Designing a nanobody against a Burkholderiaceae integrase

The target, a Burkholderiaceae integrase or one domain of it: MHIKRAKTLKPAQIRHLLRVTEATSRHPERDALVLLLGFTCGMRISEIARIEVADVLQPSGLIREEVSLRAAITKGCRQRCVYLSHPKALAALNRYIEWRWKRSKGTAMDRQKWRGLMPQTSLILTHKGSRYELSVKRRTNDSGEQVEYLAADSLQSYVTGLYRAAGLGKGYSSHSGRRTFASRLLAQGHSIETVQILLGHAHLDHVSPYLEVTEREFLEAIEGLEEMFATD

The starting nanobody, numbered sequentially like the target: QVQLQESGGGLVQPGGSLRLSCAASGSIEDFDFVGWYRQAPGKQREPVAISVTEDITGYAEPVKGRFTISRDNAQNKVYLQMNSLKPEDTAVYYCWLLSDRDGYESWGQGTQVTVSS

A model of the two together, with the target as the first chain:
Amino acid sequence: MHIKRAKTLKPAQIRHLLRVTEATSRHPERDALVLLLGFTCGMRISEIARIEVADVLQPSGLIREEVSLRAAITKGCRQRCVYLSHPKALAALNRYIEWRWKRSKGTAMDRQKWRGLMPQTSLILTHKGSRYELSVKRRTNDSGEQVEYLAADSLQSYVTGLYRAAGLGKGYSSHSGRRTFASRLLAQGHSIETVQILLGHAHLDHVSPYLEVTEREFLEAIEGLEEMFATD
Amino acid sequence: QVQLQESGGGLVQPGGSLRLSCAASGSIEDFDFVGWYRQAPGKQREPVAISVTEDITGYAEPVKGRFTISRDNAQNKVYLQMNSLKPEDTAVYYCWLLSDRDGYESWGQGTQVTVSS
């Protein structure tokens, strides 16, 4: 059994989803950030569930523009990078970090390091301050072997609920953000190699020896997503 | 398990055209990506074209403007129209699909395309 594809969102739907989430969610700072990590970074829900404070912040408290997703949290156990440079995602991240500090969610004594957060804690926490659970799932590959993958069932269901609350029920799910990310980049003419690297597709896992040029191209692709939120 | 079978490869002169076809044993509309990869002798397999929806497609830079991916969701077929072929396009071409959320993917057995005078 394979999971059917999720629908993508148009700019008006994205704005509506974010507006409803920010207005009606019990946890608007966290939930807006989770949605934006999908839309602007192409992250899988399982990666969002396991990314840690130190992955997105330097010890100084500066936000890392290039975020390395450690092999332990990616599908296929392969490190990959996402680019946390879209202004909306940065704003949401800053609001959520301040919320964690004010509510003492995974905080340390030294506010001068990691903006007062414990660096080894998951970035995205439940309302009780713990990490979201992952489940090991199994499927049979084309050669008949069982392979395992991680699923964040509880966060996945929660995010799908955010879509439903905004009137986006049938066909929309927690995966819609990542699919919208990919679709918008392709529609804007970015190369399939760029898009597939940003999505972490395994057969494109070789890093270019010209990382500076590659990093600039990725940062420009993310900055160009302004049309994703356009009013027209 | 979805099985993929390519056809339409062959020998063609530079500047010529070929149309590859891929027949799937199941619904291609259910997958996040369908597309074409190629592998030249001694090189790594590389993407050529992908389709997310009938309207949203992407191309590798060396083939942009010359190749067109299309699909027929009702018949579960994927096509690659290759125009203005160059010797550098010589490779085995593979049909591919992916369910991105669970990582399920399938590959065809490949069809040889040779561009030579």

All structures and outcomes here are computed predictions, and none has been confirmed by experiment.

1. The binder's Asp32 forms a salt bridge with target Arg179, while its Phe33 lies against target Leu199 and His201, and its Ile56 against target Ser183 and Leu186. What does Asp32→Asn/Phe33→Tyr/Ile56→Val do? It is predicted to diminish binding sharply, leaving the starting design as the baseline. No reliable pose emerges, so lost charge is only a possible cause.

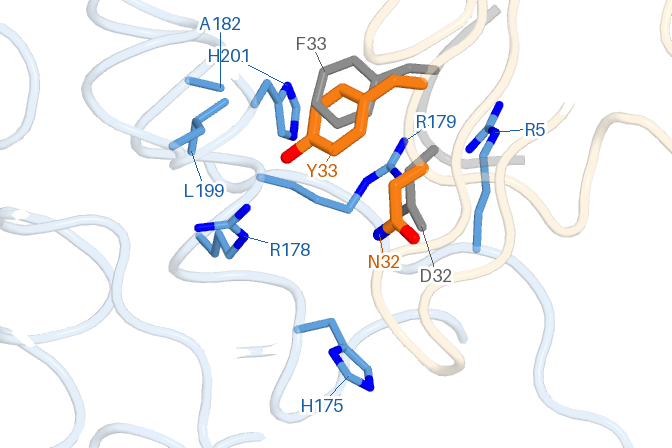
Asp32→Asn/Phe33→Tyr near target Arg179 and His201, with old side chains gray, new ones orange and target residues blue. In every panel, a dashed line is a polar contact in that particular model; the discussion ignores those that don't recur across predictions.

2. How does Phe31→Tyr/Gly103→Glu fare, given that Phe31 touches target His2 and the Gly103 backbone hydrogen-bonds to target Arg139? Predicted binding is essentially unchanged, and the baseline stays. In a shifted pose, Tyr31 hydrogen-bonds to target Asp142 and Glu103 pairs with target Arg44 and Arg78. Rearranged contacts around binder Asp30 may offset these gains.

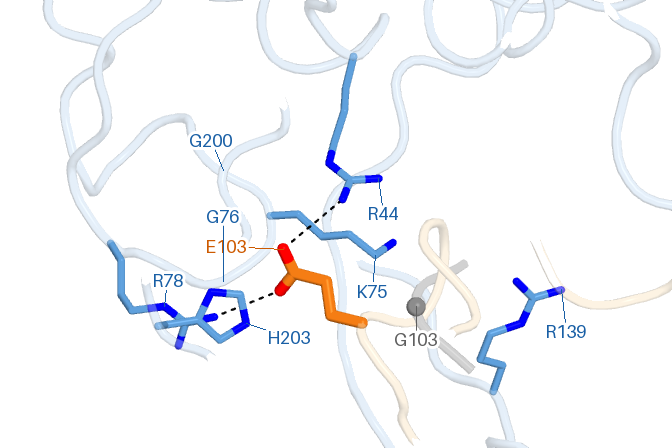
Gly103→Glu near target Arg44, Arg78 and Arg139.

3. Binder Thr53 and Leu98 only graze the target, whereas Asp100 pairs with target Arg44 and Arg178. What follows from Thr53→Arg/Leu98→Val/Asp100→Ser? The candidate greatly underperforms in silico and cannot be placed reliably. Removing an acid and adding a base plausibly both suit this arginine-rich surface poorly.

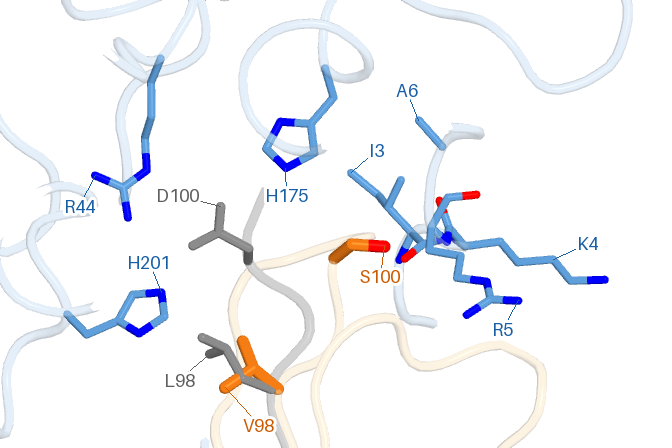
Leu98→Val/Asp100→Ser overlaid on the earlier pose, near target Arg44 and His201.

4. Binder Glu29 hydrogen-bonds through its backbone to target Arg5, Ile56 meets target Ser183 and Leu186, and Asp102 hydrogen-bonds to target Ile3 and Arg139. What about Glu29→Asp/Ile56→Trp/Asp102→Phe? It underperforms in silico. Trp56 reaches target Thr8 and Ala187, while Phe102 rests on target Arg139 and Tyr149 without the former hydrogen bonds. The pose shifts, perhaps to accommodate the added bulk.

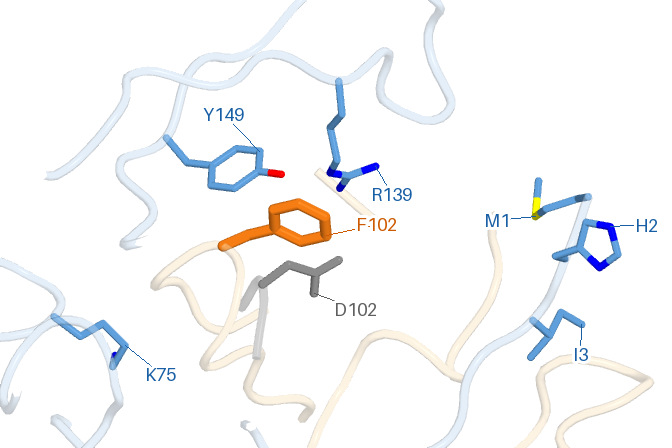
Asp102→Phe near target Ile3, Arg139 and Tyr149.

5. What happens with Asp32→Ser/Ser99→Lys, where Asp32 pairs with target Arg179 and Ser99 hydrogen-bonds to the backbone of target Ile3? Predicted binding diminishes steeply. Ser32 keeps only a backbone hydrogen bond, and Lys99 finds no stable partner. A more positive binder probably matches this basic site less well.

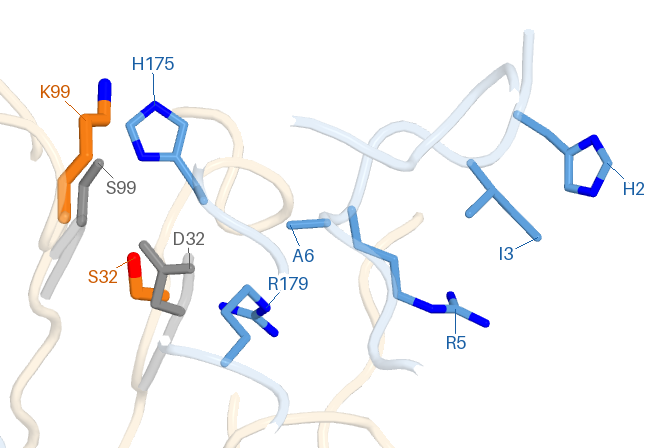
Asp32→Ser/Ser99→Lys near target Ile3, Arg5 and Arg179.

6. The binder's Val52 backbone bonds to target Arg5, Trp96 makes scant contact, and Arg101 engages target Ile3, Lys75, Ser173 and His175. How does Val52→Trp/Trp96→Gln/Arg101→His compare? It underperforms the baseline in silico. Trp52 adds contact with target Arg179 and Ala182, but Gln96 has no lasting partner and His101 touches only target Tyr149. Losing arginine's reach may matter.

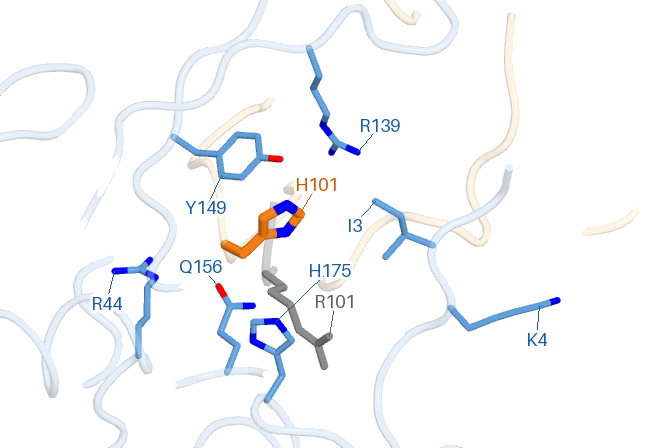
Arg101→His near target Ile3, Tyr149 and His175.

7. With binder Asp32 against target Arg5 and Arg179, and Phe33 against target Leu199 and His201, what does Asp32→Arg/Phe33→Val bring? It is predicted to diminish binding greatly. Without a dependable pose, charge repulsion and lost aromatic packing remain conjectures.

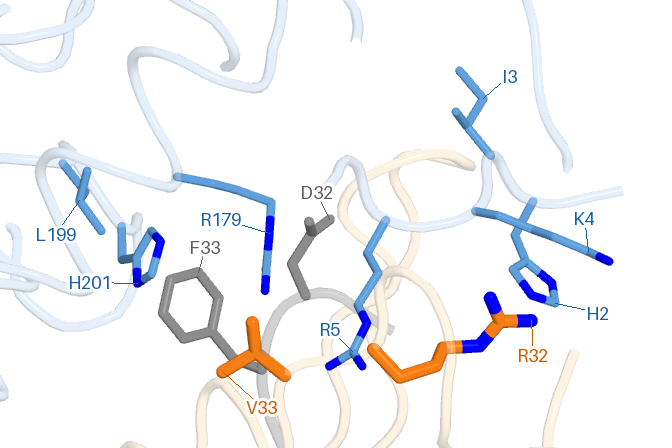
Asp32→Arg/Phe33→Val overlaid on the earlier pose, near target Arg179 and Leu199.

8. Binder Trp96 skims target Gln196 and His203, Arg101 hydrogen-bonds to target Lys75 and Ser173, and Gly103 to target Arg139. Where does Trp96→Lys/Arg101→Met/Gly103→Glu land? It underperforms in silico. Lys96 hardly engages, and Glu103 merely retains the backbone bond. Met101 rests on target His175 without arginine's hydrogen bonds, a possible cost.

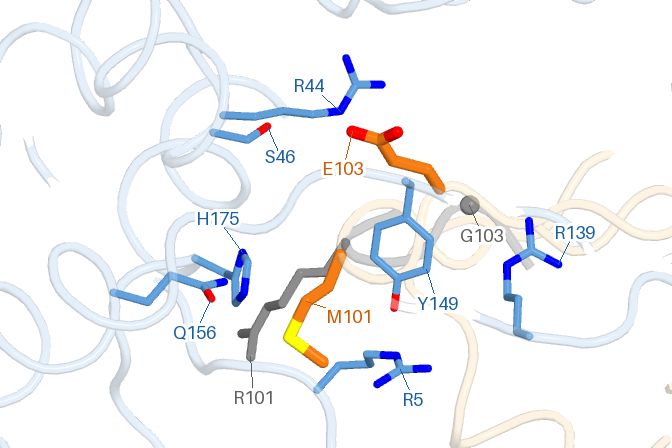
Arg101→Met/Gly103→Glu near target Arg139 and His175.

9. What comes of Phe31→Gln/Ile50→Met/Glu105→Tyr, when Phe31 touches target His2, Ile50 covers target Leu186 and Ile192, and Glu105 is peripheral? Predicted binding diminishes markedly. The pose moves and Tyr105 gains target Gly200, His201 and His203, but Gln31 leaves target His2 and Met50 loses target Leu186. The lost packing may outweigh the new contacts.

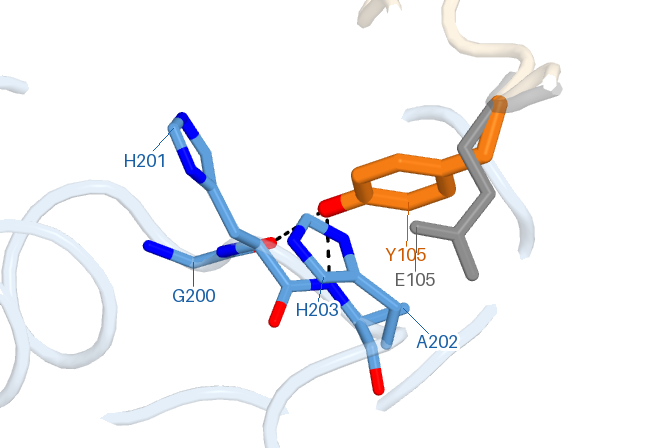
Glu105→Tyr near target His201 and His203, with the old binder overlaid on the new pose.

10. Binder Gly103 bonds to target Arg139, while Glu105 and Ser106 brush target Asp142. Does Gly103→Gln/Glu105→Tyr/Ser106→Phe alter the prediction? It roughly matches the baseline in silico and is not kept. The new side chains meet target Arg44, Asp205 and Asp142, respectively, but losses at target His2 and Arg5 may cancel any benefit.

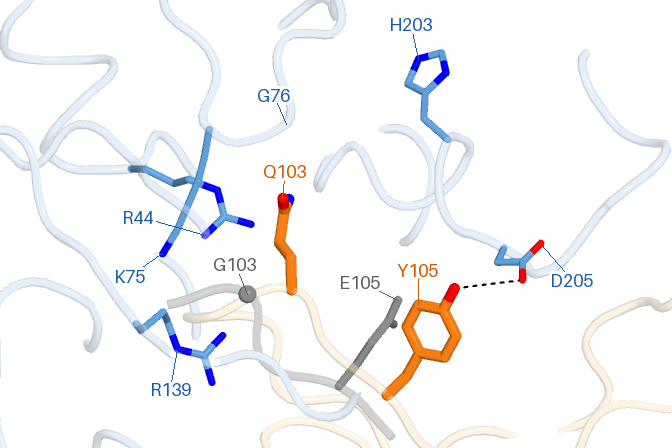
Gly103→Gln/Glu105→Tyr near target Arg44 and Asp205.

11. The backbones of binder Glu29 and Gly103 bond to target Arg5 and Arg139, respectively, and Thr53 sits loosely by target Arg5 and Arg179. What does Glu29→Asp/Thr53→Asp/Gly103→Glu do? It is predicted to boost binding and becomes the baseline. Salt bridges link Asp29 to target Arg5, Asp53 to target Arg5 and Arg179, and Glu103 to target Arg44 and Arg78. Charge complementarity is the likely reason, though no substitution is tested alone.

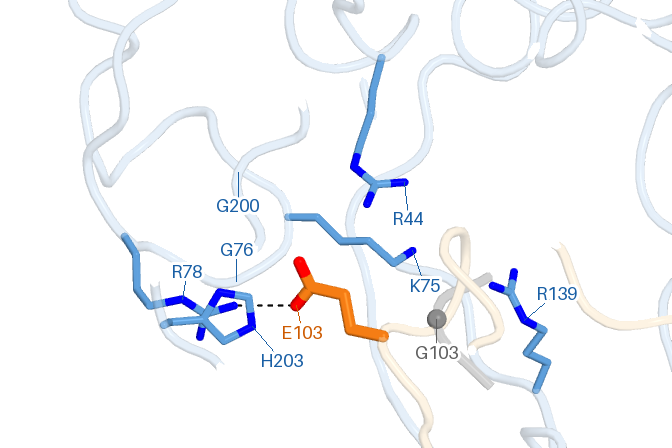
Gly103→Glu amid target Arg44, Lys75 and Arg78.

12. Binder Tyr59 grazes target Ile192, Asp100 pairs with target Arg44 and Arg178, and Tyr104 rests on target Asp142. How does Tyr59→Trp/Asp100→Tyr/Tyr104→Met fare? It underperforms by a wide margin in silico. In an altered pose, Trp59 stays peripheral, Met104 meets target Arg139, and Tyr100 lies against target His175, Arg178 and Arg179. Aromatic packing seemingly cannot replace the salt bridges.

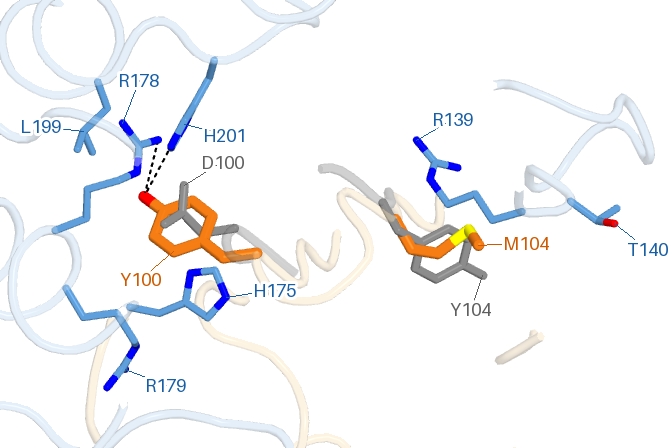
Asp100→Tyr/Tyr104→Met near target Arg139 and Arg178, with the old binder overlaid on the new pose.

13. What about Ile56→Leu/Tyr59→Val/Leu98→Asp, with Ile56 on target Ser183 and Leu186, Tyr59 skimming target Ile192, and Leu98 on target His201? This candidate outperforms in silico and takes over as the baseline. Leu56 retains target Ser183, Val59 remains marginal, and Asp98 adds a salt bridge to target Lys75. That pairing may help, but the pose also shifts: binder Gln1 gains target Arg139 and Asn141, and binder Asp32 loses its salt bridge.

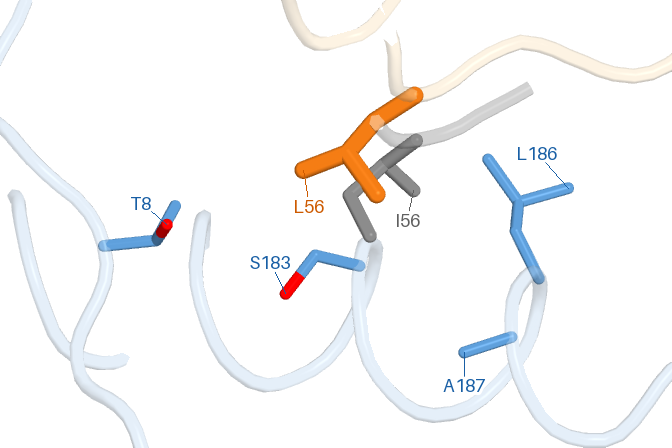
Ile56→Leu near target Ser183 and Leu186.

14. Binder Asp30 hydrogen-bonds to target His2, Gly58 scarcely reaches target Leu186 and Ile192, and Asp100 now pairs with target Arg44, Lys75 and Arg178. What follows from Asp30→Ser/Gly58→Ser/Asp100→Glu? It is predicted to diminish binding. The serines make little contact, and Glu100 keeps the arginines but loses target Lys75. The longer acid may fit less well, or the missing bond to target His2 may be responsible.

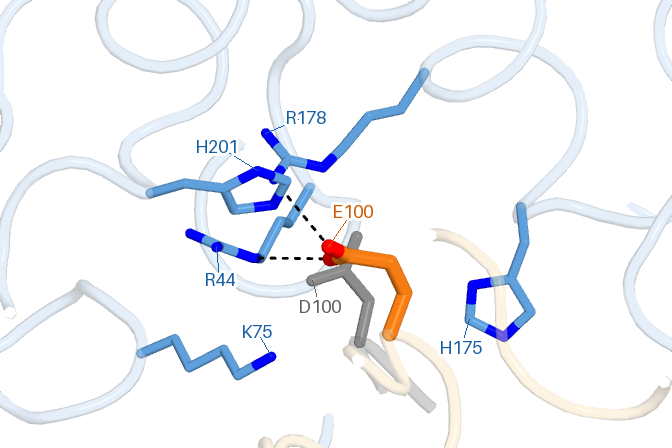
Asp100→Glu near target Arg44, Lys75 and Arg178.

15. How does Ile50→Leu/Asp102→Tyr compare, given that Ile50 contacts target Leu186 and Ile192 and the Asp102 backbone bonds to target Arg139? It outperforms in silico, and both substitutions join the baseline. Tyr102 preserves the backbone bond, while Leu50 additionally reaches target Val195 and Gln196. Fuller coverage of this largely hydrophobic helical patch is a plausible explanation, although the substitutions' effects cannot be separated.

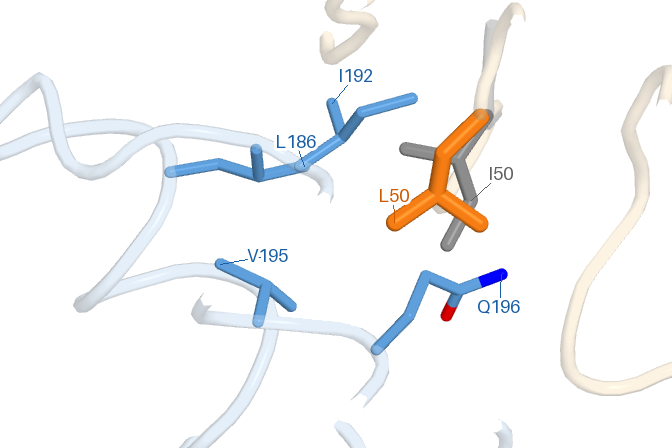
Ile50→Leu near target Leu186, Ile192, Val195 and Gln196.

16. Binder Phe31 and Val59 lightly touch target Arg5 and Ile192, respectively, while Asp100 bridges target Arg44, Lys75 and Arg178. What does Phe31→Glu/Val59→Tyr/Asp100→Tyr bring? Predicted binding diminishes sharply. The binder shifts, with Glu31 meeting target Ala6 and Arg179, Tyr59 still peripheral, and Tyr100 on target His175. Losing the acid at position 100 is again the likely cost.

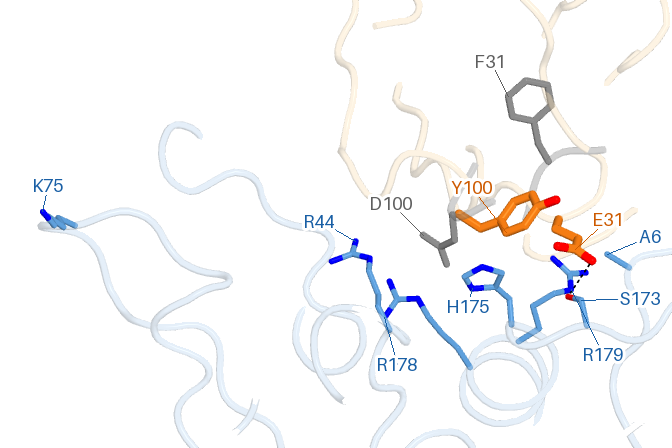
Phe31→Glu/Asp100→Tyr near target Ala6, Arg44, His175 and Arg178.

The best design carries the substitutions of candidates 11, 13 and 15 and far outperforms the start in silico: QVQLQESGGGLVQPGGSLRLSCAASGSIDDFDFVGWYRQAPGKQREPVALSVDEDLTGVAEPVKGRFTISRDNAQNKVYLQMNSLKPEDTAVYYCWLDSDRYEYESWGQGTQVTVSS

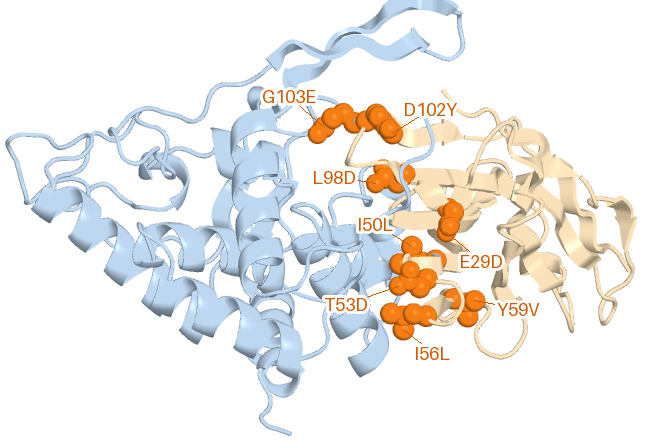
The final complex, with the target pale blue, the binder pale orange and side chains that differ from the start as orange spheres.

The predictions favor short acidic side chains facing this target's basic residues: Asp29 by target Lys4 and Arg5, Asp53 by target Arg5 and Arg179, Asp98 by target Lys75, and especially Asp100 among target Arg44, Lys75 and Arg178. They also favor moderately sized aliphatic residues, Leu50 and Leu56, around target Leu186, and Phe33 against target Leu199 and His201. Binder positions 102 and 103 hold target Arg139 through their backbones and appear more tolerant of side-chain changes.

Every candidate that replaces binder Asp32, Phe33, Asp100 or Arg101 underperforms in silico, as does every one that introduces lysine, arginine or tryptophan. Because substitutions always come in groups, these patterns are inferences, but the predictions favor keeping those residues and avoiding extra positive charge or very bulky side chains near the target's helices.